An arginine on a strand of the target, a bacterial FecR domain-containing protein, meets an aspartate and two phenylalanines of the starting antibody Fv.

Target: MLKKIAIFILAPLTIQANVLFGEEFIGGLRNAKGTCSIERNGVDIPAQNGFKILQNDILKTGPNGSIGVIFKDNTRISMGPDSRIVMSRYVFEPDQNRFSFLAKIVKGSLSYISGSLGKLSPESVAVETPTATVGIRGTRFLLKIDNP

Starting Fv: VH: EVQLQESGPSLVKPSQTLSLTCSVTGDSIEFSMWSWIRKFPGNKLEYMGYIDGFGFAEYHPSLKSRISITRDTSKNQHYLQLSSVTTEDTATYYCANDDLDYWGEGTLVTVSA VL: DIVLTQSPATLSVTPGDSVSLSCRASQSVKSYLHWYQQKSHESPRLLIKYAKYLNSGIPSRFSGSGSGTDFTLSINSVETEDFGMYFCQQSYDEPYTFGGGTKLEIK

In silico complex, binder last:
């Protein structure tokens, strides 16, 4: 009897596609460089350009990493090295006058540039740090978490 | 105030590459998204593609094999290249910002032998 | 591709009239529908974003309504400067597409 070795390539995308049913993505990754990953429901996923992100995804960069994100309303964020950012809330429903953008920066750096969400409802945009919640003023914003 | 200005040749021969420049003043192109749109004779508008704030471009599927959108942040310029042009590429070409609320003046490019 | 059908193709009015222009999408674009004006030899000008939000600097006589597949641009008391082409555009799904336009002309 000949032994047959079947190599099954398991596509982790199948698991993520099943999780995505019933939820719309909030944005996509751009300009991923170096060591970058997305944590979703406790599972780390290697970051690649064009990868769709969901609410509550945790974006992570290593010492040589950077990530950009473009949201459905054209809000743009970027992350420098050694960063961890949680996409805690994203609501862009202009037909129902519902707007919310909340990012939580755990460590590292975040650059923010307003899209339509921030232009239509600037009071709905906030960034949470370990010590405070910061609203935005103007169209651009840079935040870096200093280590004591 | 953000201002955009297209420049490049007004006449291009079939099979050549059309090259246009969009010069931006009043804001940095770094971390911004910039679009190219064209208007054909007969008032048909086509969204050609964009370059995002991180330097990556996305294109209309019908143009994907012959279009290139690039940028030079040191010159604050975006570029459109369209290869293998035909007379059907005769149009007014516009660059615009991410919300399409600031447009260049447009430049008419005629493709003719 | 999502097709946007604008009607009427031409609308002839007298200054002071109120008008409505229609844009119908081949499938739902939710509220990702924008309106532009283009006068002869000028660049398009954004009037309304996301179906109903007036762009900065646009007179309040312009308004937008609709959601899903049926959208309306309204001009209350047309002024002489309002004559020109009007286009709708969707940003719901790639490739982004424009409608064929409505020409607003003096009667």
């Amino acid at each position: 009897m000949l032994k047959k070795i079947a190599i099954f390539i398991l596509a982790p995308l199948t698991i993520q596609a099943n999780v995505l049913f019933g939820e719309e993505f909030i944005g996509g990754l751009r300009n991923a460089k170096g060591t970058c990953s997305i944590e979703r429901n406790g599972v780390d996923i290697p970051a690649q350009n064009g990868f769709k992100i969901l609410q509550n995804d945790i974006l992570k960069t290593g010492p040589n990493g950077s990530i950009g994100v473009i949201f459905k309303d054209n809000t743009r964020i970027s992350m420098g090295p050694d960063s961890r950012i949680v996409m805690s809330r994203y609501v862009f429903e202009p037909d129902q006058n519902r707007f919310s953008f909340l990012a939580k920066i755990v460590k590292g750096s975040l650059s923010y540039i307003s899209g339509s969400l921030g232009k239509l409802s600037p009071e709905s945009v906030a960034v949470e740090t370990p010590t405070a919640t910061v609203g935005i003023r103007g169209t651009r914003f840079l935040l870096k978490i200093d280590n004591p | 105030e953000v201002q955009l200005q297209e420049s490049g040749p007004s006449l291009v021969k079939p099979s050549q590459t059309l090259s246009l420049t969009c010069s931006v003043t009043g804001d940095s192109i770094e971390f911004s998204m910039w679009s190219w749109i064209r208007k054909f004779p007969g008032n048909k508008l086509e969204y050609m593609g964009y370059i995002d704030g991180f330097g990556f471009a996305e294109y209309h599927p019908s143009l994907k094999s012959r279009i290139s959108i690039t940028r030079d942040t040191s010159k604050n310029q975006h570029y459109l290249q369209l290869s293998s042009v035909t007379t059907e590429d005769t149009a007014t070409y516009y660059c615009a910002n991410d919300d399409l609320d600031y447009w260049g003046e447009g430049t008419l490019v005629t493709v003719s032998a | 591709d999502i097709v946007l059908t604008q009607s009427p193709a031409t609308l002839s009015v007298t200054p002071g009239d109120s008008v409505s222009l229609s844009c119908r999408a081949s499938q739902s674009v939710k509220s990702y529908l924008h309106w532009y004006q283009q006068k002869s030899h000028e660049s398009p000008r954004l009037l309304i974003k996301y179906a109903k939000y007036l762009n900065s600097g646009i007179p309040s006589r312009f308004s937008g309504s609709g959601s899903g597949t049926d959208f309306t641009l309204s001009i209350n008391s047309v002024e002489t400067e309002d004559f020109g082409m009007y286009f709708c555009q969707q940003s719901y799904d790639e490739p982004y597409t424009f409608g064929g336009g409505t020409k607003l002309e003096i009667k």

That arginine is target R30. Antibody residues are marked HC (heavy chain) or LC (light chain) and numbered sequentially along each chain. All structures and binding changes are computer predictions, not laboratory measurements. Each mutant is built on and compared with the incumbent, the best design so far.

## Mutant 1

HC D52 forms a salt bridge with target R30 and touches I70, while HC G53 has no steady contact. What does HC D52→T/G53→A do?

Result: Predicted binding is greatly reduced, and no reliable pose emerges. Losing the charge pair may be responsible, though alanine could also strain the loop.

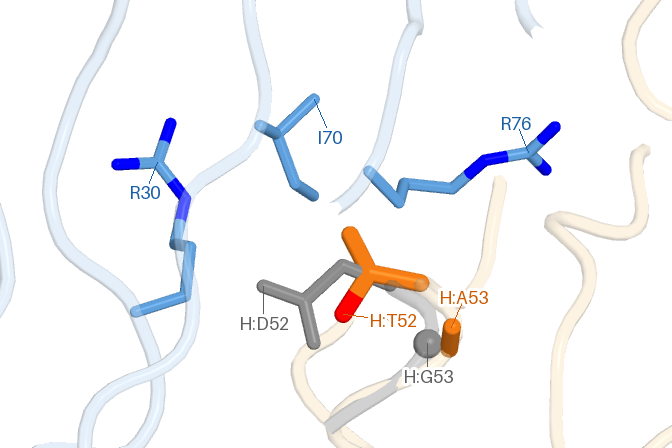
HC D52→T/G53→A near target R30, I70 and R76, with old side chains gray, new ones orange and target residues blue. Here and below, any dashes link polar atoms that lie close in one sampled model; the text goes by what most predictions agree on, which may be fewer bonds.

## Mutant 2

HC F56 lies against target R30, N31 and N49, and HC L100 has no lasting partner. How does HC F56→Y/L100→D fare?

Result: Predicted binding is improved, making this the incumbent. HC Y56 hydrogen-bonds to target N31, and HC D100 takes over the salt bridge to target K119 from HC D99. Either new contact may help, even as HC D98 loses target N74 and R76.

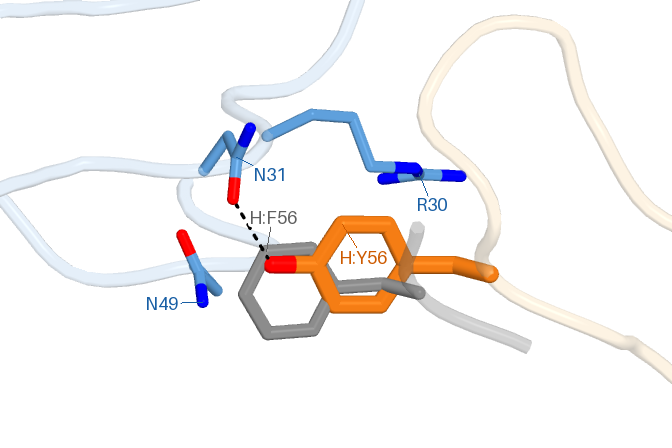
HC F56→Y beside target R30, N31 and N49.

## Mutant 3

HC F31 touches target I113 and R140, and its backbone bonds to R76, which HC S32 and G53 graze. What follows from HC F31→Y/S32→F/G53→S?

Result: The replacements are predicted to stabilize the complex and are carried forward. The contacts hardly change and do not explain the gain.

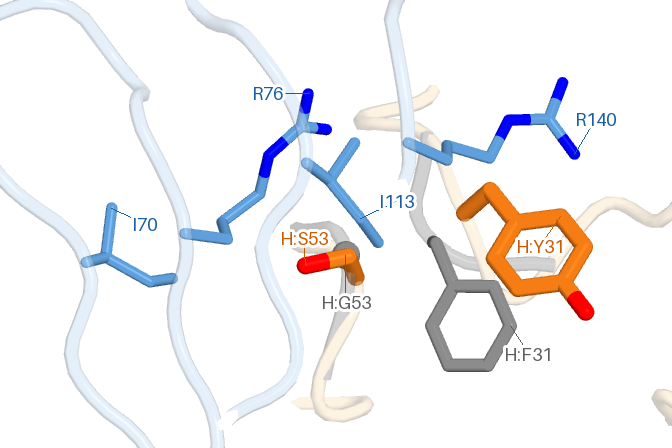
HC F31→Y/G53→S with target I70, R76, I113 and R140.

## Mutant 4

HC F54 rests on target R30, G68, I70 and R76, and LC S31 on target D95. What about HC F54→L/LC S31→G?

Result: Predicted binding is sharply reduced. The pose shifts, leucine misses target R76, and glycine only brushes D95. The smaller residues probably fill the interface less well.

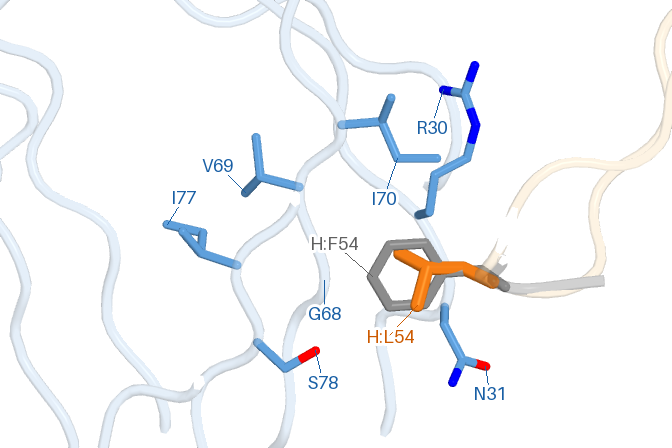
HC F54→L among target residues including R30, G68 and I70.

## Mutant 5

HC E30, LC V29 and LC E94 make no steady target contact. Does HC E30→R/LC V29→I/LC E94→A matter?

Result: Predicted binding is essentially unchanged, and the incumbent stays. The new residues also remain off the target, which likely accounts for this.

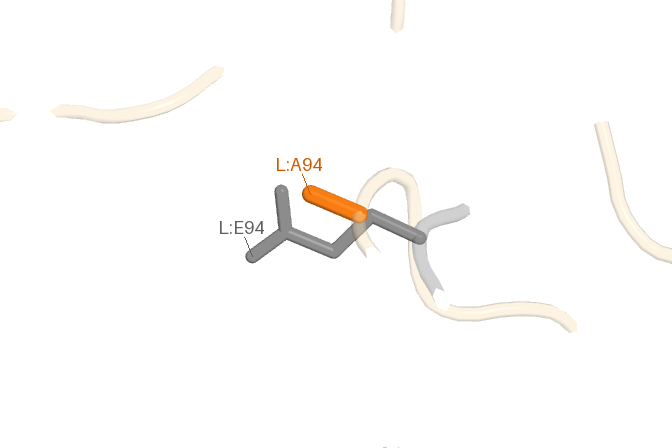
LC E94→A, with no target residue close enough to draw.

## Mutant 6

HC D27 pairs with target R140. LC Y32 and Y50 touch target F92, and LC Y50 also meets target P94 and hydrogen-bonds to S116. What comes of HC D27→Y/LC Y32→I/LC Y50→N?

Result: This set is predicted to destabilize the complex severely. The pose moves, and the bonds to target R140 and S116 disappear. Those losses, or the removal of two rings beside target F92, could be the cause.

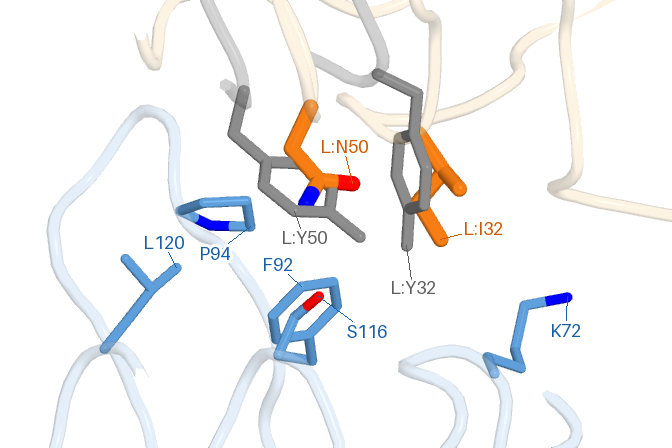
LC Y32→I/Y50→N near target F92, P94 and S116.

## Mutant 7

HC D27 pairs with target R140, HC Y56 contacts target R30 and N49, and LC S31 touches target D95. How does HC D27→K/HC Y56→H/LC S31→D compare?

Result: Predicted binding is greatly reduced, with no dependable pose. Repulsion is plausible, since lysine would face target R140 and aspartate would face D95.

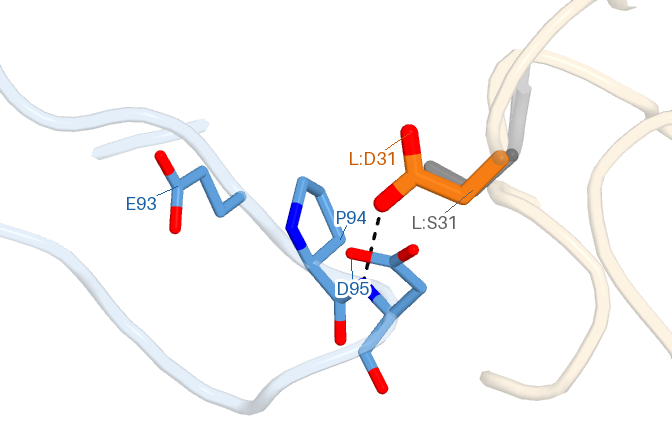
LC S31→D beside target E93, P94 and D95.

## Mutant 8

In the incumbent, HC E30, HC D98 and LC V29 lack steady target partners. What is the effect of HC E30→R/HC D98→P/LC V29→I?

Result: Predicted binding is improved, and all three are kept, although none gains a contact. Mutant 5 carried the arginine and isoleucine without benefit, hinting that proline helps shape its loop, but that mutant also changed LC E94.

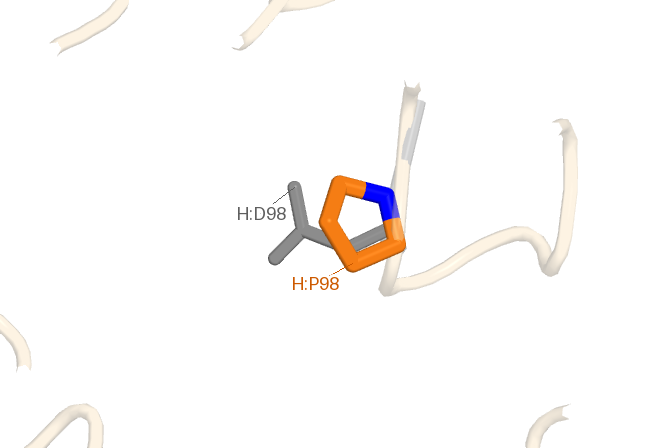
HC D98→P, with no target residue near enough to show.

## Mutant 9

HC Y31 lies on target I113 and R140, HC D52 pairs with target R30, and HC Y56 meets target R30, N31 and N49. What happens with HC Y31→R/D52→E/Y56→E?

Result: Predicted binding is reduced. HC E52 keeps the salt bridge, but HC R31 brings positive charge near target R140, and HC E56 merely skims target N49. Both could contribute.

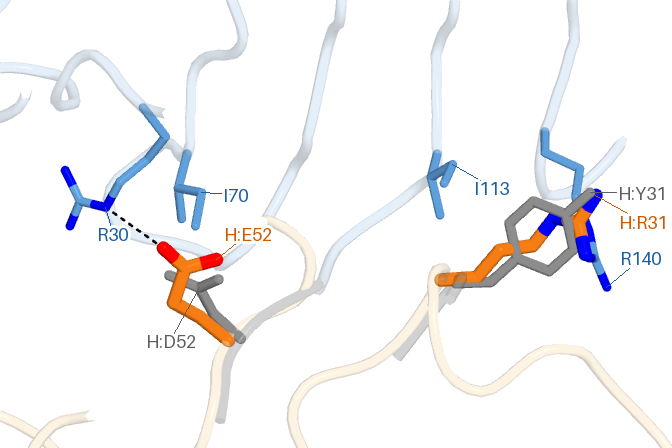
HC Y31→R/D52→E with target R30, I70, I113 and R140.

## Mutant 10

HC S53 grazes target R76, and HC D100 pairs with target K119. Where does HC S53→Y/D100→F lead?

Result: The pair is predicted to destabilize the complex strongly. Tyrosine leans on target R76 and phenylalanine on K119, while HC Y56 leaves target R30. The new packing apparently cannot repay the lost contacts, including the salt bridge.

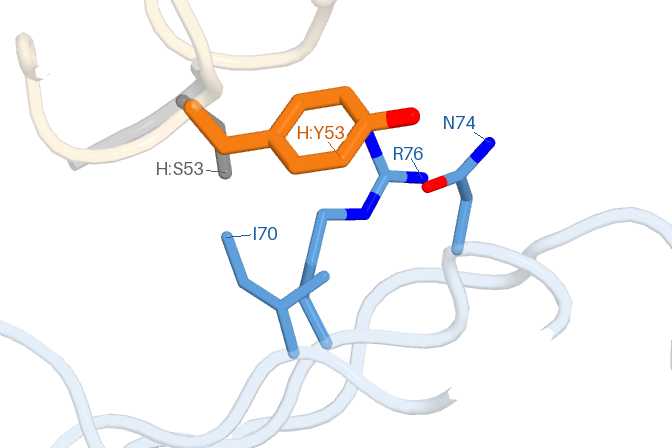
HC S53→Y near target I70, N74 and R76.

## Mutant 11

HC F32 brushes target R76 and R140, HC Y56 meets target R30, N31 and N49, and LC S31 touches target D95. What does HC F32→H/HC Y56→E/LC S31→A bring?

Result: The incumbent stays, as predicted binding is about unchanged. Here HC E56 forms a salt bridge with target R30 and hydrogen-bonds to N49 and the N31 backbone, perhaps standing in for tyrosine. Given mutant 9, its contacts seem to depend on its neighbours.

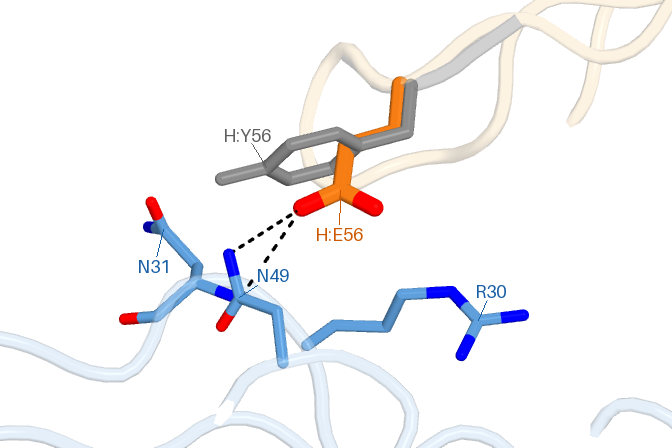
HC Y56→E beside target R30, N31 and N49.

## Mutant 12

HC Y31 touches target I113 and R140, HC F54 covers the patch around target G68 and I70, and LC Y50 meets target F92, P94 and S116. How does HC Y31→D/HC F54→N/LC Y50→W perform?

Result: Predicted binding is heavily reduced, despite a salt bridge from HC D31 to target R140. Asparagine gives up target G68 and I70, and although tryptophan keeps the old contacts, LC Y32 loses target F92. Poorer nonpolar packing is a likely reason.

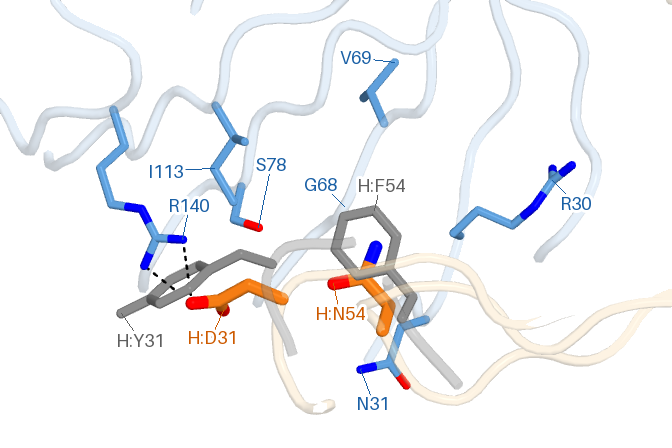
HC Y31→D/F54→N near target R30, N31, G68, I113 and R140.

## Mutant 13

HC S53 skims target R76, HC Y56 hydrogen-bonds to target N31 and N49, and LC S31 touches target D95. What of HC S53→Y/HC Y56→L/LC S31→P?

Result: These replacements are predicted to destabilize the complex. Tyrosine reaches target R76 and I113, and proline adds P94. However, leucine cannot make the old hydrogen bonds and HC F54 loses target R76, which may outweigh the gains.

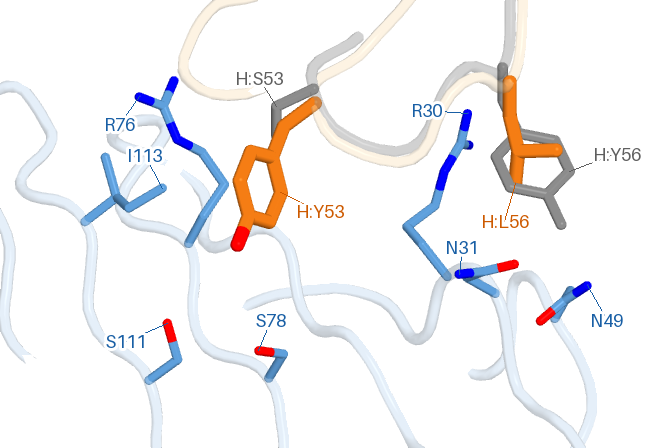
HC S53→Y/Y56→L with target R30, N31, N49, R76 and I113.

## Mutant 14

HC D52 and Y56 both contact target R30, and the tyrosine also bonds to N31 and N49. How does HC D52→Y/Y56→A turn out?

Result: Predicted binding is greatly reduced. HC Y52 touches target R30 and I70 but carries no charge, and alanine has no steady contact. HC E58 pairs with target R30 instead, apparently without making up the loss.

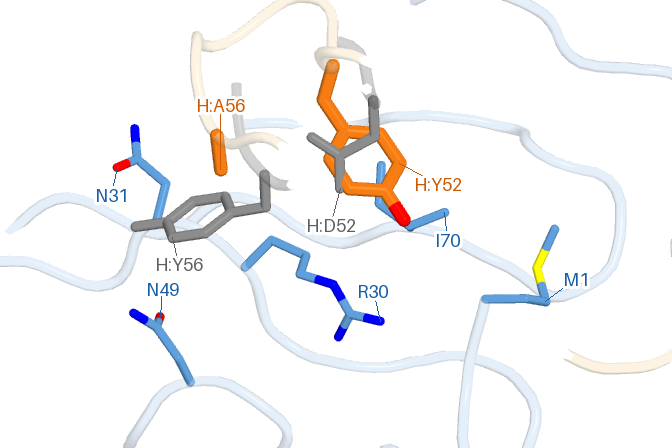
HC D52→Y/Y56→A near target R30, N31, N49 and I70.

## What this target wants

The best design is mutant 8, with predicted binding greatly improved over the start. It carries HC E30→R/F31→Y/S32→F/G53→S/F56→Y/D98→P/L100→D and LC V29→I.

Final Fv: VH: EVQLQESGPSLVKPSQTLSLTCSVTGDSIRYFMWSWIRKFPGNKLEYMGYIDSFGYAEYHPSLKSRISITRDTSKNQHYLQLSSVTTEDTATYYCANPDDDYWGEGTLVTVSA VL: DIVLTQSPATLSVTPGDSVSLSCRASQSIKSYLHWYQQKSHESPRLLIKYAKYLNSGIPSRFSGSGSGTDFTLSINSVETEDFGMYFCQQSYDEPYTFGGGTKLEIK

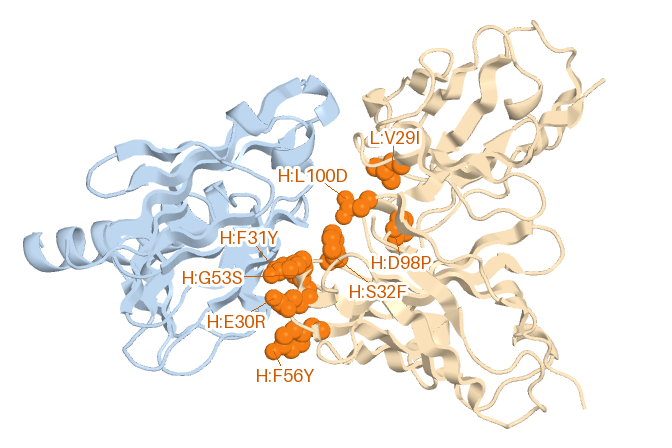
The final complex, with the target pale blue, the binder pale orange and side chains that differ from the start as orange spheres.

Because replacements came in groups, preferences at single positions are inferences. The predictions favor aspartates at HC 27, 52 and 100, facing target R140, R30 and K119 respectively. They also favor aromatic rings at HC 31 against target I113, at HC 54 over target G68 and I70, and at LC 32 and 50 around target F92. HC 56 suits a hydrogen-bonding side chain that reaches target N31 and N49, and proline may help at HC 98.

The predictions argue against removing those salt bridges, shrinking those rings, putting bulky tyrosine at HC 53, or placing like charges beside target R140 or D95.